Engineer: An aspartate sits between a hydrophobic patch and a run of glutamates on a helix of our target, Minus agglutinin from Cystobacterineae. The binder is a 92-residue miniprotein.

The target sequence, possibly a single domain, is: MDVLVDGKHFDALQVGVRVLWEIKTDQFDTYSLFLQNQVANDEAEELREERDIATACGYGFVVGVSSAAHRAALLQREPRLTIVVTGCER

The starting design is: QNLEVKITQEEFGNILFAKFTVRDIKDKSRKRERFYLIFDKDKKEAKFYREGQRQLKVEIKGDRAEGKVKINDNKLILILDKKTKEVKVEIV

A model of the two together, with the target as the first chain:
Amino acid sequence: MDVLVDGKHFDALQVGVRVLWEIKTDQFDTYSLFLQNQVANDEAEELREERDIATACGYGFVVGVSSAAHRAALLQREPRLTIVVTGCER
Amino acid sequence: QNLEVKITQEEFGNILFAKFTVRDIKDKSRKRERFYLIFDKDKKEAKFYREGQRQLKVEIKGDRAEGKVKINDNKLILILDKKTKEVKVEIV
């Protein structure tokens, strides 16, 4: 189920605190280093855009990932993202 | 069919990398889908991935490598011609 804000889809809305969530519950740890780099570049660019939309519309923005390695790769590229390691897989 | 497909590809040394973006142009409530191809030109090995998931099964038909996916009610075939390095998608 998606939440649509200003033409962008987010995975969830935490209503009481007005926080939009984007969940990346992928198999990142299982990818080769090459694929990890390509995926992280791709995701970081899109997550920056989603953060900008969320904050412009008055929402907080949080990214959920399934591993510490995934969090580290994203923060290397976009250090201002708020990223939580959930431990959940899709 | 209501799917729009965008493909970009780049080469990084011996690796051909392709990114597929698929959108439902009539149902804007659906999030875009993303797929990846990694082709090792030295080993002649093709791997397809759906974003966030394990490697897809790869079917080899001569010079053609295929990854099959289902999006809603549509079946898509992600295709690499290993000889020409042409990358495309067929919607079934």

How do they meet?

Analyst: All structures and outcomes here come from computation, with no experiment behind them. The binder's strands lie against the target's F34, L35, Q38, V39 and that aspartate, D42, while its loops reach the target's H9, E22, K24 and Y31.

Engineer: What happens with F17M in binder strand 2 and R54I in a loop?

Analyst: That mutant is far inferior by the score. Binder F17 lay against target F34 and Q38, and R54 against target Q27, but now no reliable complex emerges. Losing the flat aromatic ring may matter, though either change could be responsible.

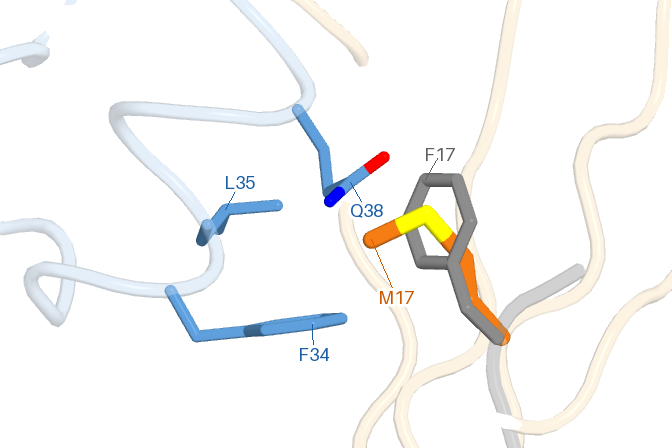
F17M overlaid on the earlier pose near target F34, L35 and Q38, with the old side chain gray, the new one orange and target residues blue. The close-ups each come from a single predicted structure, whose polar contacts are dashed; the text counts only contacts that most of the models share.

Engineer: And R34Y, in strand 3?

Analyst: It is predicted to diminish binding sharply. Binder R34 rested on target D42 and formed a salt bridge with it. Tyrosine cannot supply that positive charge, which may be why the mutant has no dependable placement.

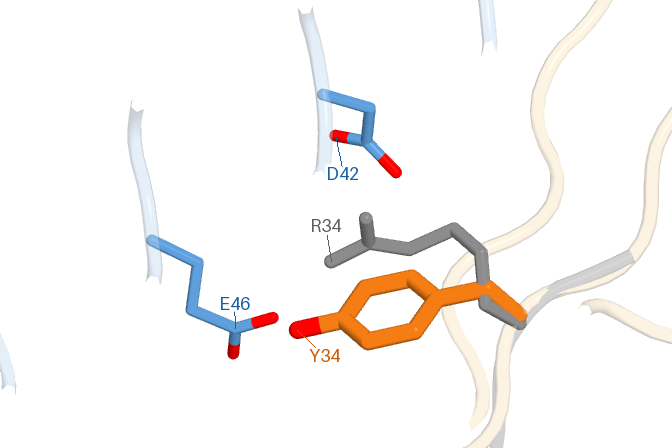
R34Y overlaid on the earlier pose near target D42 and E46.

Engineer: How about F12Y in strand 1, with R30L in a loop?

Analyst: The score is essentially level. Tyrosine keeps the phenylalanine's packing on target F34 and Q38, so there seems to be room for a hydroxyl. Binder R30 only grazed target D2 and H9, and leucine still brushes H9.

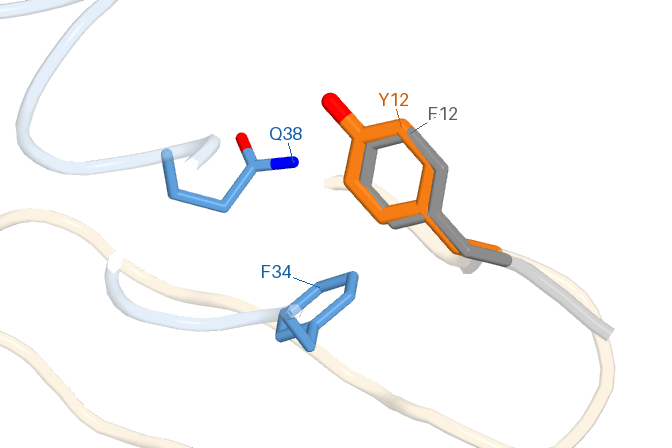
F12Y beside target F34 and Q38.

Engineer: What about I15T in strand 2 and K75T in strand 7?

Analyst: Predicted binding hardly moves. Threonine touches target F34 as isoleucine did, and binder position 75 has no lasting contact with the target either way.

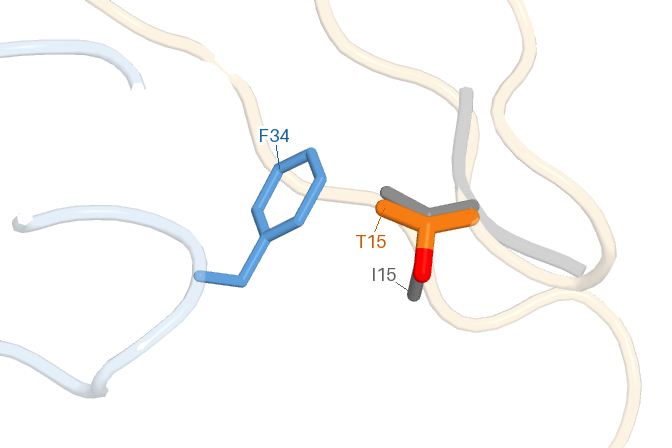
I15T beside target F34.

Engineer: And I15T alone?

Analyst: It also scores about even with the starting design. Threonine is branched like isoleucine and retains a methyl group, which apparently suffices against target F34.

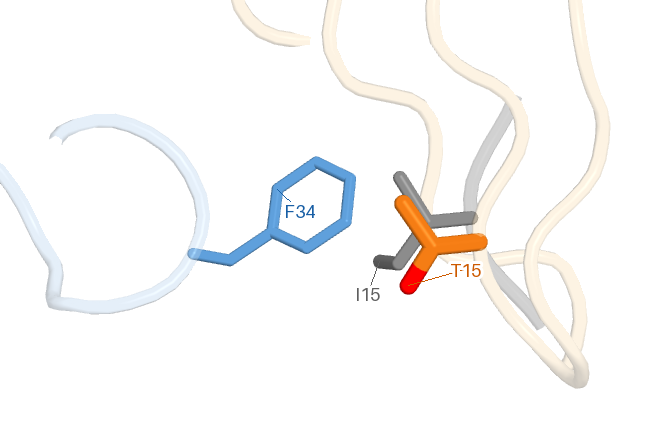
The single change I15T next to target F34.

Engineer: What does K19F do in strand 2?

Analyst: It is markedly inferior by the score. Binder K19 made a second salt bridge to target D42, and with phenylalanine there the pose becomes uncertain. A nonpolar ring is probably a poor neighbor for that carboxylate.

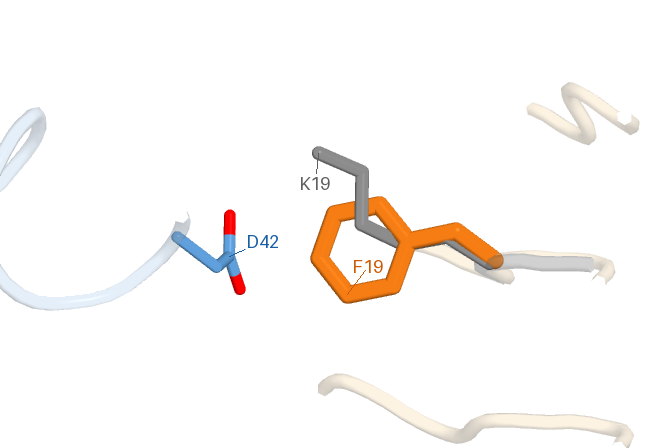
K19F overlaid on the earlier pose near target D42.

Engineer: How does R34G fare?

Analyst: A large drop in binding is predicted, with no trustworthy pose. Glycine removes both the packing and the salt bridge to target D42, and may loosen the strand. Since a large neutral residue and a tiny one both fare badly, the missing charge is a plausible common cause.

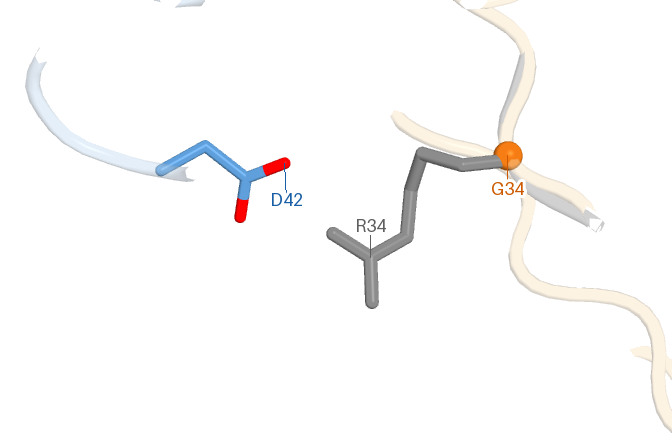
R34G overlaid on the earlier pose near target D42.

Engineer: What about G52I, in the loop after strand 4?

Analyst: This mutant is far inferior by the score. Binder G52 skimmed target T25, D26, Q27 and Y31, whereas isoleucine yields no convincing complex. Such light contact may conceal a tight space, or the loop may need backbone angles that suit glycine.

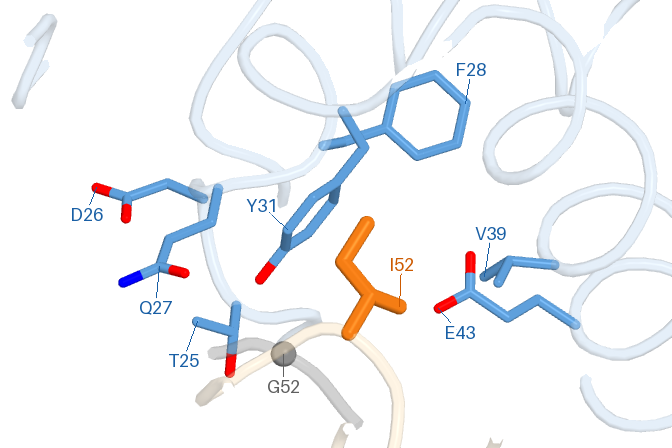
G52I among target T25, D26, Q27, Y31 and E43.

Engineer: And F12E together with the loop change E51M?

Analyst: The pair is predicted to boost binding greatly and becomes the current lead. Binder E51 had a salt bridge to target K24, but sat close to the like charges of target E43 and E46. Methionine is neutral and lies against target D42 and E43. Binder E12 still touches target F34, though no longer Q38.

The pose shifts too. Binder R32 trades target E46 for E49, binder R34 adds a salt bridge to target E45, and binder G52 hydrogen bonds backbone to backbone with target T25. Binder I15 leaves target F34, and binder K28 loses its backbone bond to target H9. Relief of charge repulsion is a reasonable explanation, but the two changes cannot be credited separately.

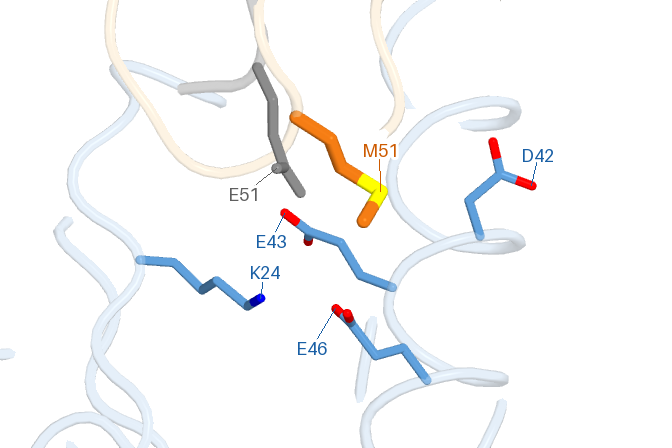
E51M near target K24, D42, E43 and E46.

Engineer: With both carried forward, what do R34H and M51Y do?

Analyst: They leave the design far inferior to the current lead by the score. Histidine still rests on target D42 but, being shorter and mostly neutral, loses the salt bridges to D42 and E45. Tyrosine packs against target V39 and E43 and hydrogen bonds to K24 and E46, while binder G52 loses its backbone pairing with target T25. The new bonds apparently do not cover the losses.

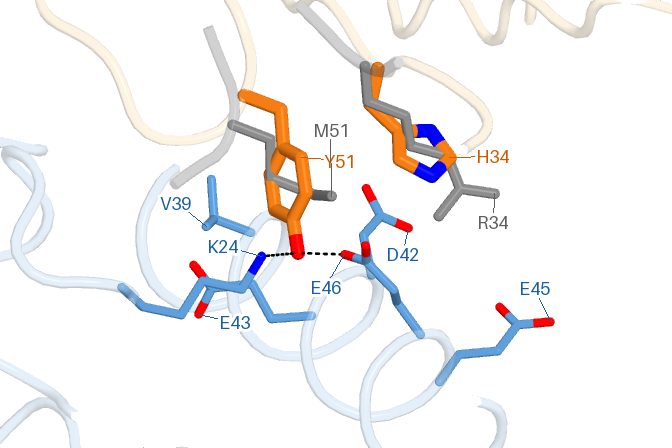
M51Y and R34H near target K24, V39, D42, E43, E45 and E46.

Engineer: How about R34N with G52R?

Analyst: That combination is predicted to diminish binding severely, and it has no reliable pose. Asparagine lacks the charge that binder R34 offered target D42 and E45. Arginine adds bulk where glycine's backbone met target T25 and E43. Either could account for the drop.

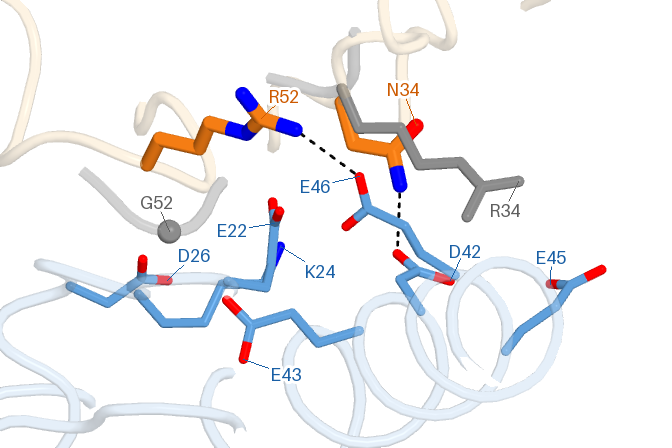
G52R and R34N near target E22, K24, D26, D42, E43 and E45.

Engineer: And G52E?

Analyst: By the score, it is much inferior. Glutamate gains a salt bridge to target K24 and has backbone hydrogen bonds to T25 and D26, but it approaches the like-charged E22 and gives up glycine's bond to E43. Binder R32 and R34 lose their bridges to target E49 and E45, respectively. With hydrophobic, basic and acidic replacements all faring poorly, the likely problem is having a side chain here at all.

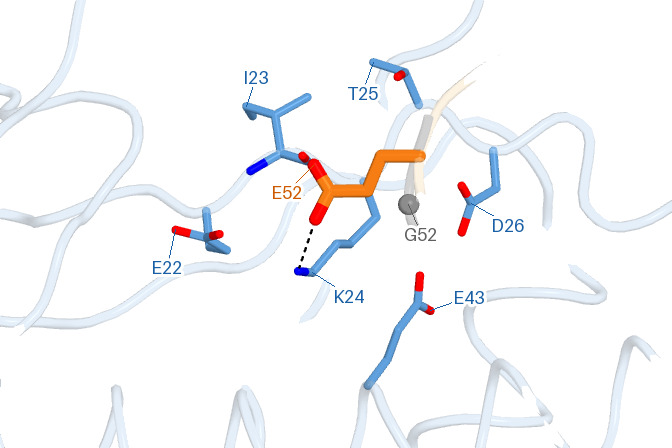
G52E beside target E22, K24, T25, D26 and E43.

Engineer: What comes of M51W?

Analyst: Predicted binding diminishes steeply. Tryptophan keeps methionine's contacts with target D42 and E43 and adds E46, and the loop gains hydrogen bonds, so the contacts do not explain the result. A large rigid ring may simply sit less comfortably among those carboxylates.

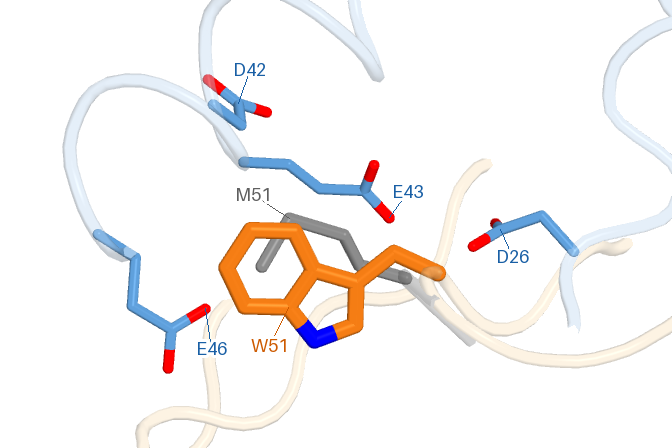
M51W near target D26, D42, E43 and E46.

Engineer: What about Y49E in strand 4?

Analyst: It is inferior by the score, though the drop is more moderate. The binder's tyrosine covered target Y31 and L35. Glutamate touches Y31 and hydrogen bonds to it but leaves L35, as does binder Y36. Although binder F17 picks up L35, this hydrophobic patch seems better served by a ring than a charge.

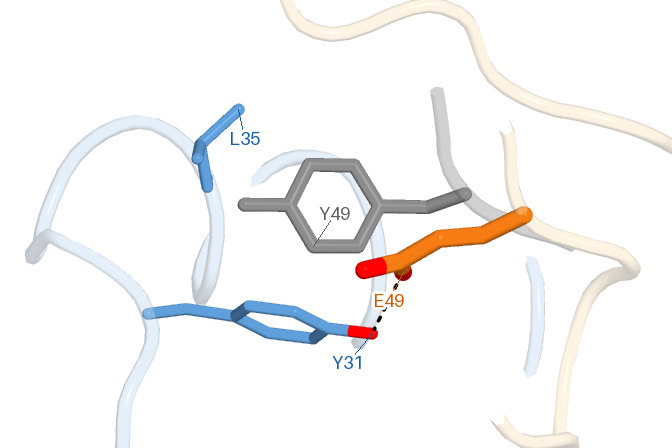
Y49E beside target Y31 and L35.

Engineer: And M51Y by itself?

Analyst: On its own it is predicted to diminish binding heavily. Tyrosine trades target D42 for V39 and hydrogen bonds to E43. Binder R34 leaves target D42 and gains a bridge to E46, and binder R32 loses target E49. The ring appears to disturb the surrounding salt bridges, and the earlier pairing with R34H need not have depended on histidine for its drop.

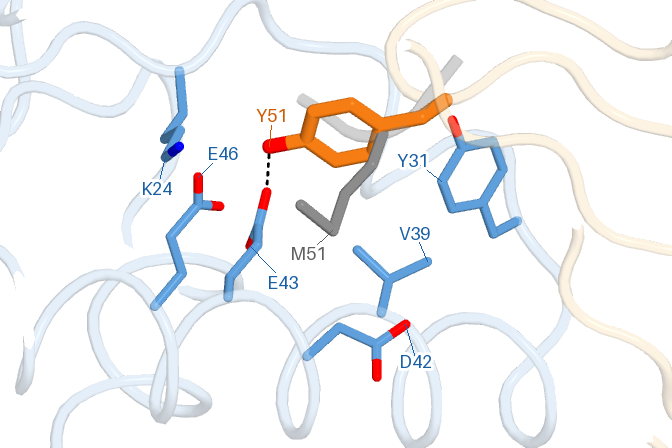
M51Y near target K24, Y31, V39, D42, E43 and E46.

Engineer: How does E10M fare, in strand 1?

Analyst: It is superior by the score and becomes the current lead. Binder E10 only brushed target F34 and Q38, and methionine just grazes F34, while binder G52 gains a backbone hydrogen bond to target D26. These contacts explain little. Removing a negative charge near an acidic target, beside a hydrophobic ring, may help.

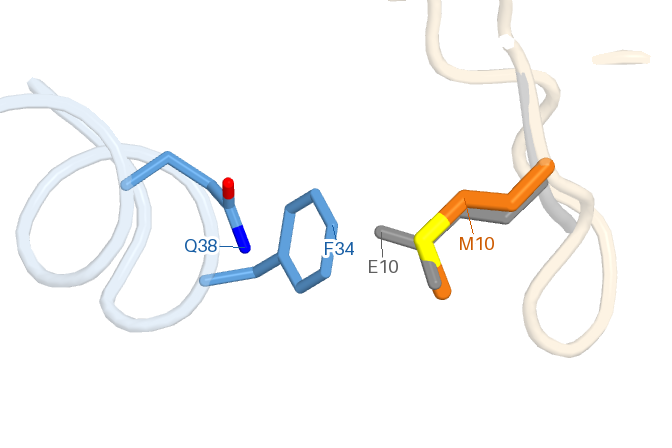
E10M near target F34 and Q38.

Engineer: Which design comes out best overall?

Analyst: The one carrying E10M, F12E and E51M. It is far superior to the start by the score, and its interface is predicted with confidence.

Its sequence is: QNLEVKITQMEEGNILFAKFTVRDIKDKSRKRERFYLIFDKDKKEAKFYRMGQRQLKVEIKGDRAEGKVKINDNKLILILDKKTKEVKVEIV

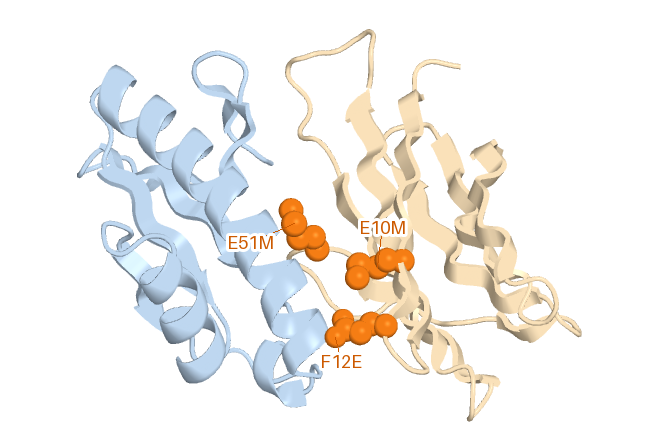
The whole final complex, with the target pale blue, the binder pale orange and the side chains that differ from the start as orange spheres.

Engineer: So what does this target want from a binder?

Analyst: The predictions favor positive charge facing its acidic helix. Binder K19 and R34 both pair with target D42, R34 also reaches target E45, and binder R32 meets target E49. They favor aromatic and hydrophobic cover over target Y31, F34, L35 and V39, supplied by binder F17, Y36, I38 and Y49, although Y36 and I38 are not varied here and F17 changes only in a pair.

In the binder loop, they favor a flexible, neutral methionine at 51 and glycine at 52, whose backbone bonds to target T25, D26 and E43. Methionine is preferred to glutamate at binder position 10, while 12, 15 and 30 appear more tolerant. Avoid neutralizing binder positions 19 and 34, placing large rings at 51, adding a side chain at 52 or putting an acid at 49, even when the change brings a new hydrogen bond or salt bridge.